Mutational analysis of an antibody Fv modelled against human lysosomal thioesterase PPT2

Target sequence: SYKPVIVVHGLFDSSYSFRHLLEYINETHPGTVVTVLDLFDGRESLRPLWEQVQGFREAVVPIMAKAPQGVHLICYSQGGLVCRALLSVMDDHNVDSFISLSSPQMGQYGDTDYLKWLFPTSMRSNLYRICYSPWGQEFSICNYWHDPHHDDLYLNASSFLALINGERDHPNATVWRKNFLRVGHLVLIGGPDDGVITPWQSSFFGFYDANETVLEMEEQLVYLRDSFGLKTLLARGAIVRCPMAGISHTAWHSNRTLYETCIEPWLS

Starting Fv: VH: QVQLVQSGAEVKKPGSSVKVSCKASGGTFSNYAISWVRQAPGQGLEYLGYIIPEYGTANYNEKFKGRVTITADKSTSTAYMELSSLRSEDTAVYYCARGSKYFDWTPYYMDVWGQGTMVTVSS VL: DVVMTQSPLSLPVTLGQPASISCRSSQSLVHSDGNTYLYWFQQRPGQSPRRLIYKVSNRDSGVPDRFSGSGSGTDFTLKISRVEAEDVGVYYCMQGTRWPPTFGQGTKLEIK

The two are predicted to dock like this:
């Protein structure tokens, strides 16, 4: 039988968005228990990411306890950051495949219609004024806002991303790294036509330097210092990169070709 | 410098399939996207799809979905495009083109092109 | 799909004179990363297409400086400051901002 699958949704999202993904899993892996966590839906997805991590932690414990052989995580968009933090804070998780579905793993710096809907008068060049304040950090989008032109503010103000990336000192950093390294595989999915995640390479732990040139995962300080285990995972052969063009942000969980190519092989 | 060399011309009957090859030499193959574009006689250019051989990821223009399959063999530095259920309007020159590395941006840069493969579909 | 419209479709030009080709898209080509993925290709008679310009205005290596690209949003132009005999062929614009990539109809440049 197949390991259970836990699905964690993104910003302004709900469990209904994954109906096609559920169909695909049922067709290729019949009998798989799939749980789409119905927490922090819609507007509640703006709550601080640490609150979301705590709530999702409470929800996954009984599922993991019932499956001692392990589980898989499929985590979409903002949900991929929730999941990565979850893997860091749980010393008893039994996750085999962590499938990150177009998630802003190194942060977000994009001027999109979706973002303008959230903050109607803002632009990517000025959002740091909101996000790098104590008030701004109470909103999830600001927890992973990463302005490459105000890196000092990011490093000092980020209550979430700079911490889980090991970019700012934290007493739990060593334990978080150890916990994260217990994952069997890290499957990174994303592509250039996403239209929301900016740069799209954030889904592969790439990000802008100060000149807005995208540096790959292997060029990032957090990788080179192995701050949370990326270098160790890559050396073990545990990181799978699955880039696919031609998929918009809302289509990652409803594209059969993407599922068959990038997700299906990892649902053992 | 990188060169893309394609297989020779083909004449096919309606309802059959064609598989065109595109071999890269003189440079890196697997970490670059390979795109396929066609041109009917006297007509403009039409994008079919791409593959990134390193990751085996491919996607197709919806117009051709279900009829086109793009594959690659990293060991021979060769990409393939197969078009099935051929019709007379599929008569065209088929080109492969190399894009950028996947993390520079898109498979659509198409900076190096093959010589083209004429496929003629006639009853 | 994004529709790319070129004008003129036929462009007879006297040697040494300037030429200008227009390309208009049905949607903005500005990507969420701030770049505009608009390309120009040249296809000489009997040859494969050759990329001339990438991202609106950047010339490829080996492309003469008499070729220049400009524009923004939905309106783009390829200019040839002094047409030479070797410039005969068909010119295509292409957008790569939105899946799938799409081409203009082509502009056939001929010497009068």
């Amino acid at each position: 039988s197949y390991k259970p699958v836990i699905v964690v949704h993104g910003l302004f999202d709900s469990s209904y968005s994954f109906r096609h993904l559920l169909e695909y899993i049922n067709e290729t892996h019949p009998g798989t228990v799939v749980t789409v966590l119905d927490l922090f839906d819609g507007r509640e997805s703006l709550r601080p990411l640490w609150e979301q991590v705590q709530g999702f932690r409470e929800a996954v414990v009984p599922i993991m306890a019932k499956a001692p052989q392990g589980v898989h995580l499929i985590c979409y968009s903002q949900g991929g950051l929730v999941c990565r933090a979850l893997l860091s804070v749980m010393d008893d998780h039994n996750v085999d495949s962590f499938i990150s579905l177009s998630s802003p793993q190194m942060g977000q710096y994009g001027d999109t219609d979706y973002l303008k809907w959230l903050f109607p008068t803002s632009m990517r060049s000025n959002l740091y004024r909101i996000c790098y304040s104590p008030w701004g950090q109470e909103f999830s989008i600001c927890n992973y806002w990463h302005d490459p032109h105000h890196d000092d503010l990011y490093l000092n103000a980020s209550s979430f991303l700079a911490l889980i990336n090991g970019e700012r000192d934290h007493p739990n950093a060593t334990v978080w790294r150890k916990n994260f390294l217990r994952v069997g595989h890290l499957v990174l999915i994303g592509g250039p036509d996403d239209g929301v995640i900016t740069p799209w390479q954030s889904s592969f732990f790439g990000f802008y330097d100060a000149n807005e040139t995208v540096l790959e995962m292997e060029e990032q300080l957090v990788y080179l210092r192995d701050s949370f285990g990326l270098k160790t995972l890559l050396a073990r052969g545990a990181i799978v990169r699955c880039p696919m063009a031609g998929i918009s942000h809302t289509a990652w969980h409803s594209n059969r070709t993407l599922y068959e190519t990038c997700i299906e092989p990892w649902l053992s | 410098q990188v060169q893309l060399v394609q297989s020779g011309a083909e004449v096919k009957k309606p309802g059959s399939s064609v598989k065109v090859s595109c071999k890269a030499s003189g440079g890196t193959f697997s970490n670059y996207a390979i795109s396929w574009v066609r041109q009917a006689p006297g007509q403009g250019l039409e994008y079919l799809g791409y593959i990134i051989p390193e990751y085996g990821t491919a996607n197709y223009n919806e117009k051709f979905k279900g009829r086109v399959t793009i594959t690659a063999d990293k060991s021979t530095s060769t990409a393939y495009m197969e078009l099935s259920s051929l019709r007379s309007e599929d008569t065209a020159v088929y080109y492969c083109a190399r894009g950028s590395k996947y993390f520079d941006w898109t498979p659509y840069y198409m900076d190096v092109w093959g010589q083209g493969t004429m496929v003629t579909v006639s009853s | 799909d994004v529709v790319m419209t070129q004008s003129p479709l036929s462009l007879p030009v006297t040697l040494g004179q300037p030429a200008s080709i227009s390309c208009r898209s049905s949607q903005s080509l500005v990507h969420s990363d701030g770049n505009t993925y608009l390309y120009w290709f040249q296809q000489r008679p009997g040859q494969s297409p050759r990329r001339l310009i990438y991202k609106v205005s950047n010339r490829d290596s080996g492309v003469p400086d008499r070729f220049s690209g400009s524009g923004s949003g939905t309106d783009f132009t390829l200019k040839i400051s002094r047409v030479e005999a070797e410039d005969v062929g068909v010119y295509y614009c292409m957008q790569g901002t939105r899946w799938p990539p799409t081409f203009g109809q082509g502009t056939k440049l001929e010497i009068k």

The site comprised a PPT2 strand and loop spanning Arg241 to Gly246, a loop bearing Pro192, Asp193 and Thr198, and nearby Gln201 and Glu216. Measured binding data were not used; every structure and effect described here is a prediction. Numbering is sequential along each chain, and residues without a heavy-chain or light-chain label belong to PPT2. Each step was built on and compared with the reference, the best design up to that point.

1. Heavy-chain p.Tyr50Val + p.Ala58Phe + p.Tyr108Lys with light-chain p.Asp33Tyr scored far below the starting Fv and was discarded. Heavy-chain Tyr50 had hydrogen-bonded to the Ala245 backbone and heavy-chain Tyr108 to Asp193, each also packing against its partner. The variant could not be placed reliably. Removing both tyrosines was a plausible cause, although no mutation was isolated.

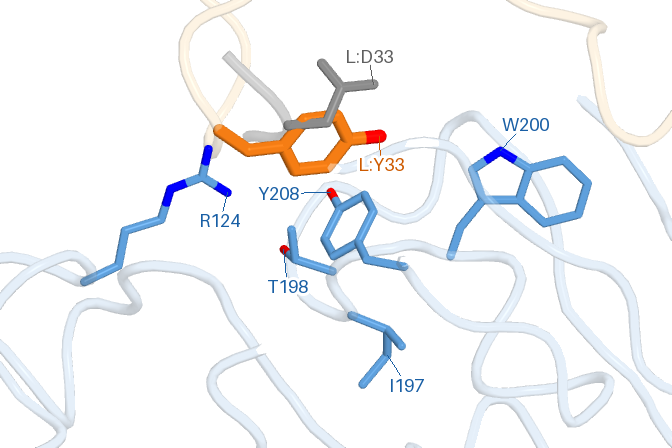
Light-chain p.Asp33Tyr near Arg124, Thr198 and Tyr208, with the old side chain gray, the new one orange and target residues blue. Only one of the repeated predictions is pictured each time, with dashes for its possible hydrogen bonds; only those that persist from model to model count as bonds in the text.

2. Heavy-chain p.Phe103His with light-chain p.Ser32Asn + p.Asp33Glu gave a large predicted loss. In the reference, which was retained, heavy-chain Phe103 lay against Glu216 and light-chain Ser32 hydrogen-bonded to Thr198. Either contact may have suffered, but the new complex was too uncertain to interpret.

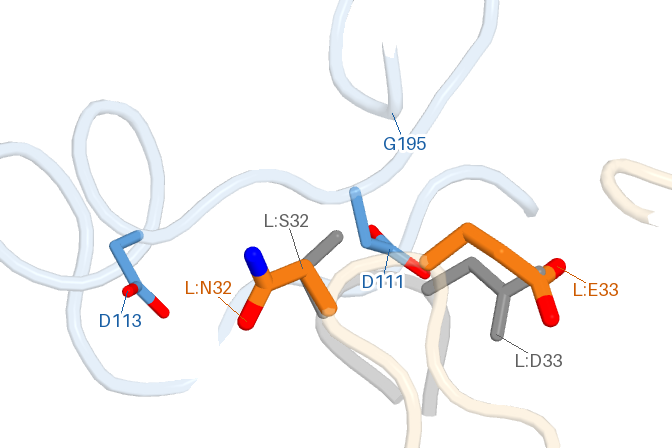
Light-chain p.Ser32Asn + p.Asp33Glu with Asp111, Asp113 and Gly195, the earlier binder superposed on the new pose.

3. Heavy-chain p.Glu54Asp with light-chain p.Arg98Tyr ranked far lower and was dropped. No dependable binding mode emerged. Neither original residue had touched PPT2 consistently, so the contacts offered no explanation.

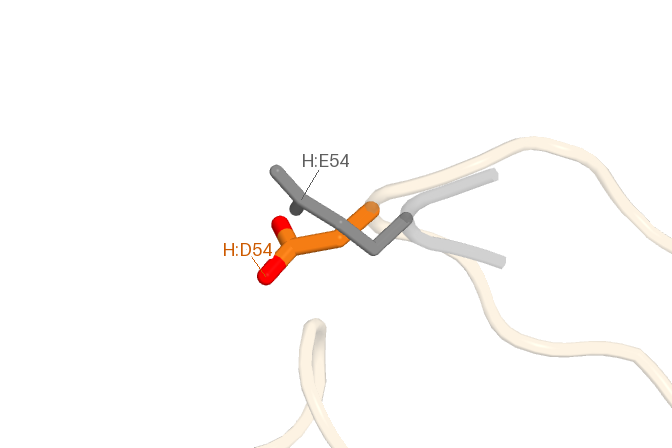
Heavy-chain p.Glu54Asp, with no target residue near enough to draw.

4. Alone, light-chain p.Arg98Tyr underperformed in silico, leaving the starting Fv as the reference. The arginine had lacked a stable target partner and the tyrosine only grazed Asp193, a difference that did not account for the loss.

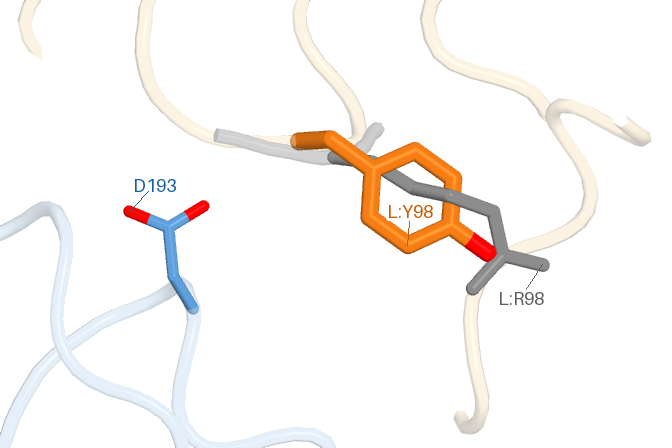
Light-chain p.Arg98Tyr beside Asp193.

5. Heavy-chain p.Ala58Ser + p.Tyr102Trp + p.Trp105Ser with light-chain p.Arg98Tyr scored above the starting Fv and became the reference. Heavy-chain Tyr102 had packed against Pro243, whereas tryptophan also reached Trp200 and Phe204. The other mutated residues merely brushed the target. Elsewhere, heavy-chain Ile52, Phe103 and Pro107 gained packing with Pro243, Leu215 and Pro192, respectively, while heavy-chain Thr57 left Cys242. The larger indole plausibly covered the aromatic patch better, but its contribution was not tested separately.

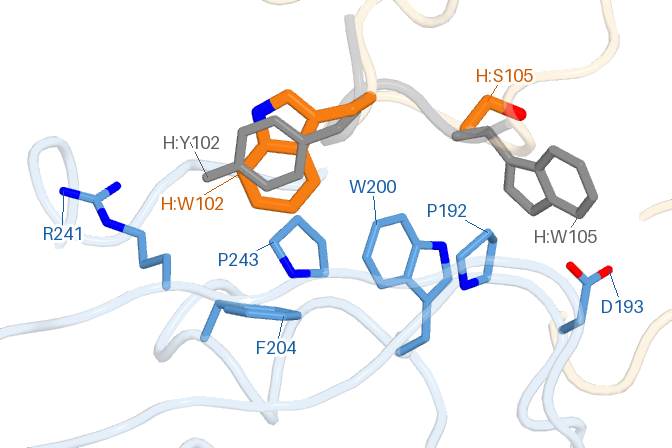
Heavy-chain p.Tyr102Trp + p.Trp105Ser with Pro192, Trp200, Phe204 and Pro243.

6. Heavy-chain p.Ser58Ala + p.Asn59His probably ranked lower and was not adopted. The histidine preserved the asparagine's hydrogen bond to the Ala245 backbone and added packing against Met244 and Gly246, while the alanine stayed peripheral. Heavy-chain Thr57 regained Cys242, but heavy-chain Pro107 lost Pro192. These mixed changes gave no clear reason for a decline.

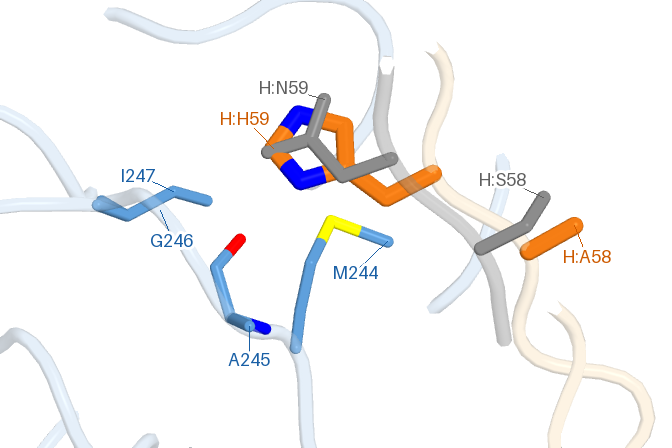
Heavy-chain p.Ser58Ala + p.Asn59His beside the target segment from Met244 to Ile247.

7. Heavy-chain p.Tyr50Phe + p.Ser58Tyr + p.Pro107Val with light-chain p.Asp33Ile produced a large predicted loss and was set aside. Its placement on PPT2 was unreliable. Phenylalanine lacks the hydroxyl through which heavy-chain Tyr50 had bonded to the Ala245 backbone. The contacts of heavy-chain Pro107 with Pro192 and light-chain Asp33 with Arg124 may also have been disturbed.

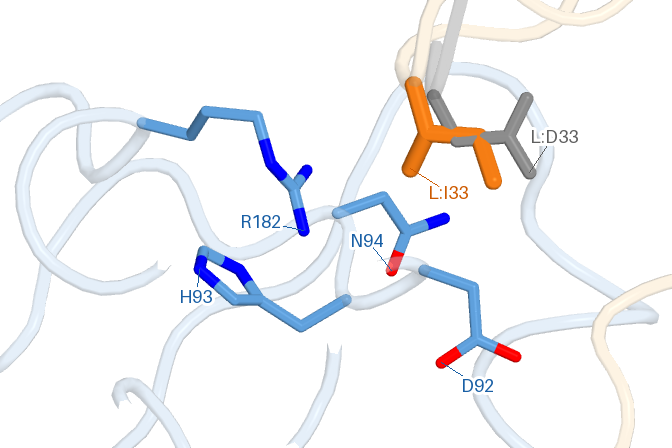
Light-chain p.Asp33Ile with Asp92, His93, Asn94 and Arg182, the earlier binder superposed on the new pose.

8. Heavy-chain p.Ser58Ala + p.Ser100Arg + p.Lys101Ser scored far below the step 5 reference, which stood. No trustworthy complex was obtained, although none of the replaced residues had made substantial target contact. An indirect effect on the shape of CDR-H3, which held the latter two mutations, was one possibility.

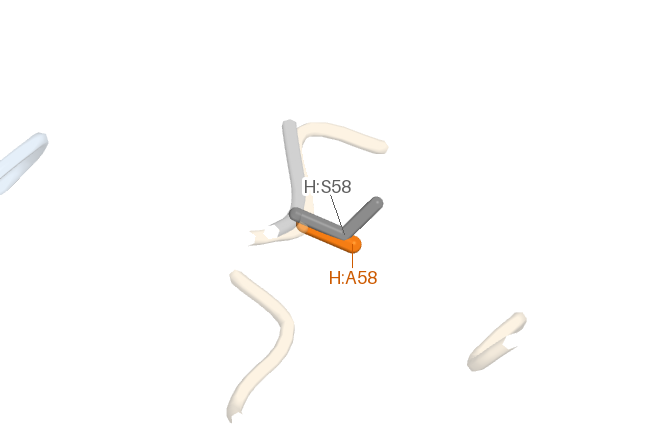
Heavy-chain p.Ser58Ala after superposition of the earlier binder, with no target residue within drawing range.

9. Heavy-chain p.Ala33Tyr + p.Ser58Ala with light-chain p.His31Arg + p.Ser32Asn + p.Asp33Arg ranked far higher and was carried forward. Heavy-chain Tyr33 packed against Ala245, which alanine had not reached. Light-chain Arg31 kept the histidine's hydrogen bond to the Pro192 backbone and added a salt bridge to Asp193. Light-chain Asn32 hydrogen-bonded to the backbone of Gly195, where serine had only packed. Light-chain Arg33 engaged Thr198 and Tyr208 but brought positive charge close to Arg124. Heavy-chain Thr57 and Lys65 also reached Thr261 and Thr257, respectively, as some packing with Pro243 and Pro192 disappeared. The new charge pair, aromatic packing and hydrogen bonds could all have contributed.

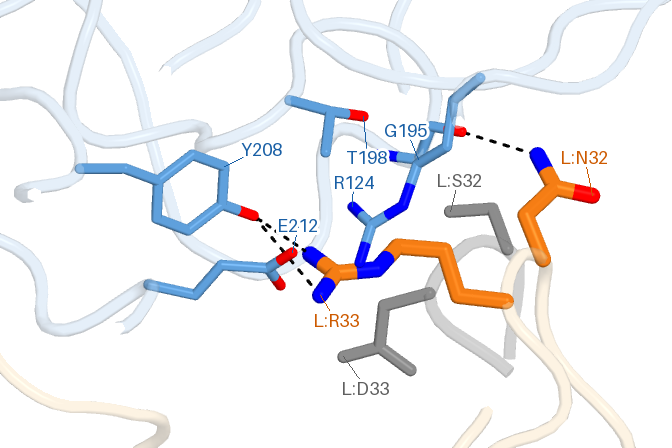
Light-chain p.Ser32Asn + p.Asp33Arg with Arg124, Gly195, Thr198 and Tyr208, the earlier binder superposed on the new pose.

10. Light-chain p.Asn32Tyr underperformed the new reference in silico and was rejected. The hydrogen bond to the Gly195 backbone gave way to packing against Asp111 and Lys116. Among other shifts, heavy-chain Tyr108 lost its packing with Asp193. A compact polar side chain appeared to suit this loop better than a bulky ring.

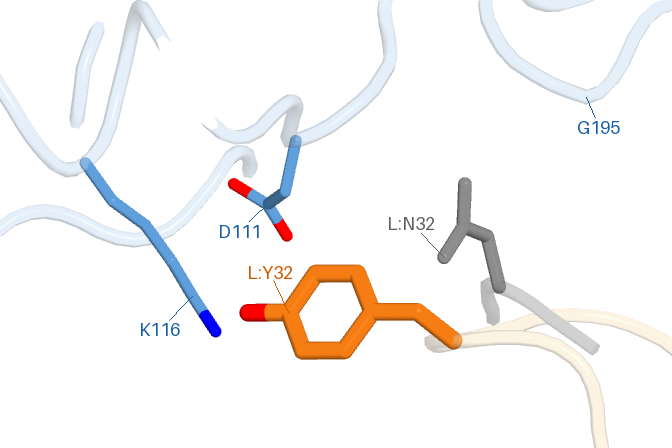
Light-chain p.Asn32Tyr with Asp111, Lys116 and Gly195.

11. Heavy-chain p.Ser105His with light-chain p.Asn32Ser + p.Arg33Asp scored about level with the reference, which was kept. Light-chain Ser32 exchanged the Gly195 bond for hydrogen bonds to Thr198 and the Asp111 backbone. Light-chain Asp33 replaced the like-charge approach to Arg124 with a hydrogen bond from its own backbone, and heavy-chain His105 made only marginal contact. Small gains and losses may have cancelled.

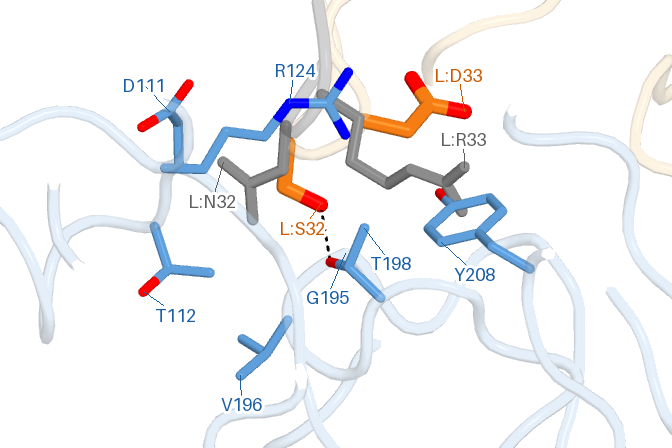
Light-chain p.Asn32Ser + p.Arg33Asp with Asp111, Arg124, Gly195 and Thr198, the earlier binder superposed on the new pose.

12. Light-chain p.Arg33Asp by itself gave a slight predicted gain and became the reference. The arginine's contacts with Thr198 and Tyr208 were lost, while the aspartate's backbone hydrogen-bonded to Arg124. Light-chain Asn32 added a bond to Thr198, and heavy-chain Thr57 settled against Met244. Relief of charge repulsion may have narrowly outweighed the lost contacts.

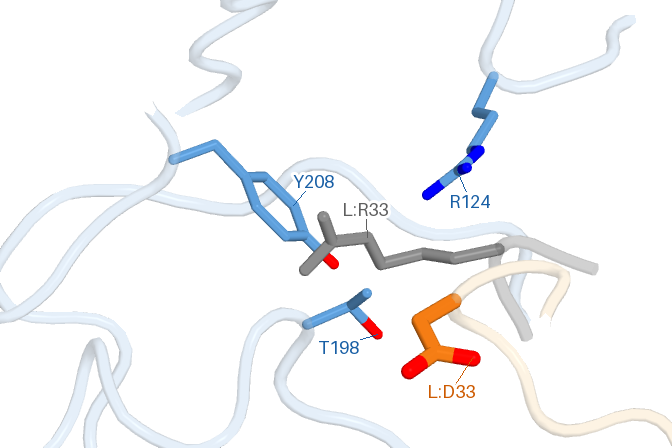
Light-chain p.Arg33Asp with Arg124, Thr198 and Tyr208, the earlier binder superposed on the new pose.

13. Heavy-chain p.Lys101Arg + p.Phe103Leu with light-chain p.Asn32Ser ranked lower and was not kept. Heavy-chain Arg101 formed a new salt bridge with Glu216. Heavy-chain Leu103 retained Gln201 and Glu216 but no longer reached Val214 or Leu215, and light-chain Ser32 traded bonds to the Gly195 and Val196 backbones for contacts with Gly110 and Asp111. The salt bridge apparently did not compensate for these changes.

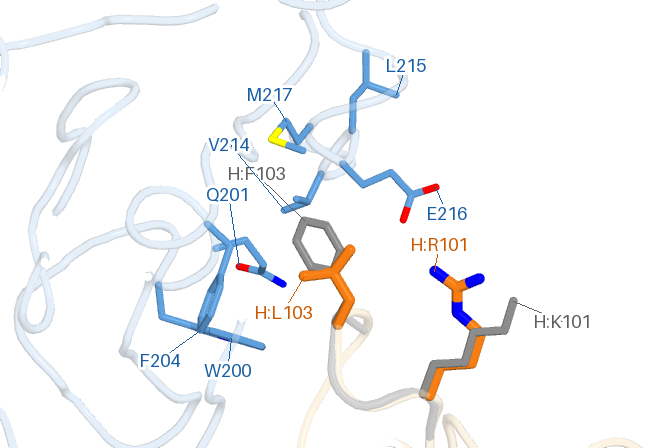
Heavy-chain p.Lys101Arg + p.Phe103Leu with Gln201, Val214, Leu215 and Glu216.

14. Heavy-chain p.Phe103Tyr with light-chain p.Asn32Asp scored far below the reference and was discarded. Heavy-chain Tyr103 kept its backbone bond to Gln201 but lost packing against that residue, Val214 and Leu215. Light-chain Asp32 lost the Gly195 hydrogen bond. Despite new bonds elsewhere in CDR-H3, heavy-chain Tyr33 and Trp102 also parted from Ala245 and Arg241, respectively. The added hydroxyl may have fitted poorly, and aspartate cannot donate a hydrogen bond as asparagine does, but the two effects were not separated.

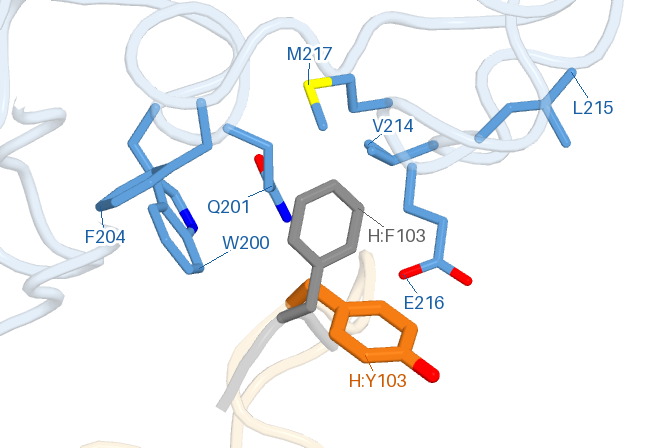
Heavy-chain p.Phe103Tyr with Gln201, Phe204, Val214, Leu215 and Glu216.

15. Light-chain p.Asn32Phe brought a slight predicted loss, leaving the reference unchanged. Hydrogen bonds to Gly195, Val196 and Thr198 were replaced by packing against Gly195, and heavy-chain Thr57 picked up Cys242. This packing may have partly offset the missing polar contacts.

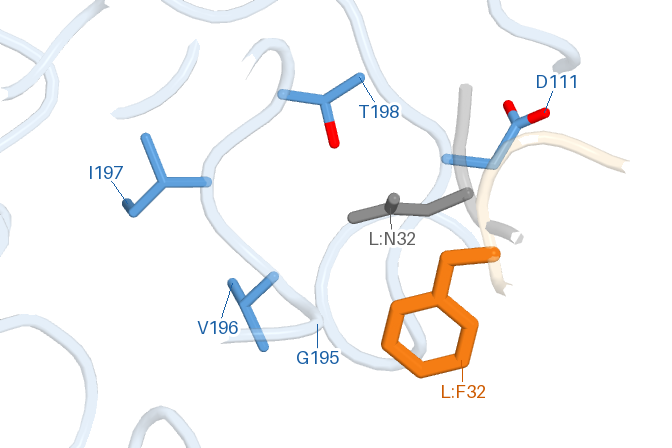
Light-chain p.Asn32Phe with Asp111, Gly195, Val196 and Thr198.

The step 12 design was the best overall, ranking far higher than the starting Fv, with a confidently predicted interface. It carried heavy-chain p.Ala33Tyr + p.Tyr102Trp + p.Trp105Ser and light-chain p.His31Arg + p.Ser32Asn + p.Arg98Tyr.

Final Fv: VH: QVQLVQSGAEVKKPGSSVKVSCKASGGTFSNYYISWVRQAPGQGLEYLGYIIPEYGTANYNEKFKGRVTITADKSTSTAYMELSSLRSEDTAVYYCARGSKWFDSTPYYMDVWGQGTMVTVSS VL: DVVMTQSPLSLPVTLGQPASISCRSSQSLVRNDGNTYLYWFQQRPGQSPRRLIYKVSNRDSGVPDRFSGSGSGTDFTLKISRVEAEDVGVYYCMQGTYWPPTFGQGTKLEIK

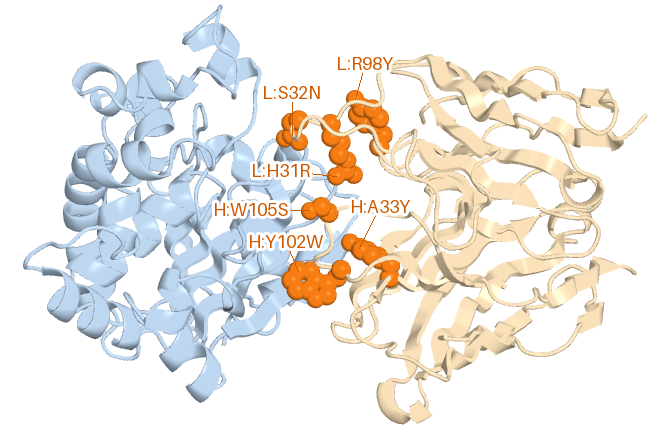
The final complex, with PPT2 pale blue, the Fv pale orange and side chains differing from the start as orange spheres.

The predictions favored aromatic coverage of PPT2 from Arg241 to Ala245 by heavy-chain Tyr33, Tyr50 and Tyr55, with heavy-chain Tyr50, Thr57 and Asn59 hydrogen-bonding to the target backbone. They also favored large hydrophobic rings in CDR-H3: heavy-chain Trp102 against Trp200 and Phe204, and heavy-chain Phe103 against Val214 and Leu215. Asp193 was met by a positive charge, light-chain Arg31, together with the rings of heavy-chain Tyr108 and light-chain Trp99. These preferences rested on modelled contacts and combined mutations. Single mutations supported compact, polar light-chain Asn32 beside the Gly195 loop and, slightly, light-chain Asp33 over arginine near Arg124.

The predictions argued against aromatic residues at light-chain position 32 and positive charge next to Arg124. Every variant replacing heavy-chain Tyr50, Phe103 or Tyr108 also ranked lower, though always alongside other mutations. Positions with little target contact could not be assumed free to vary, since changing them could be enough to unsettle the modelled complex.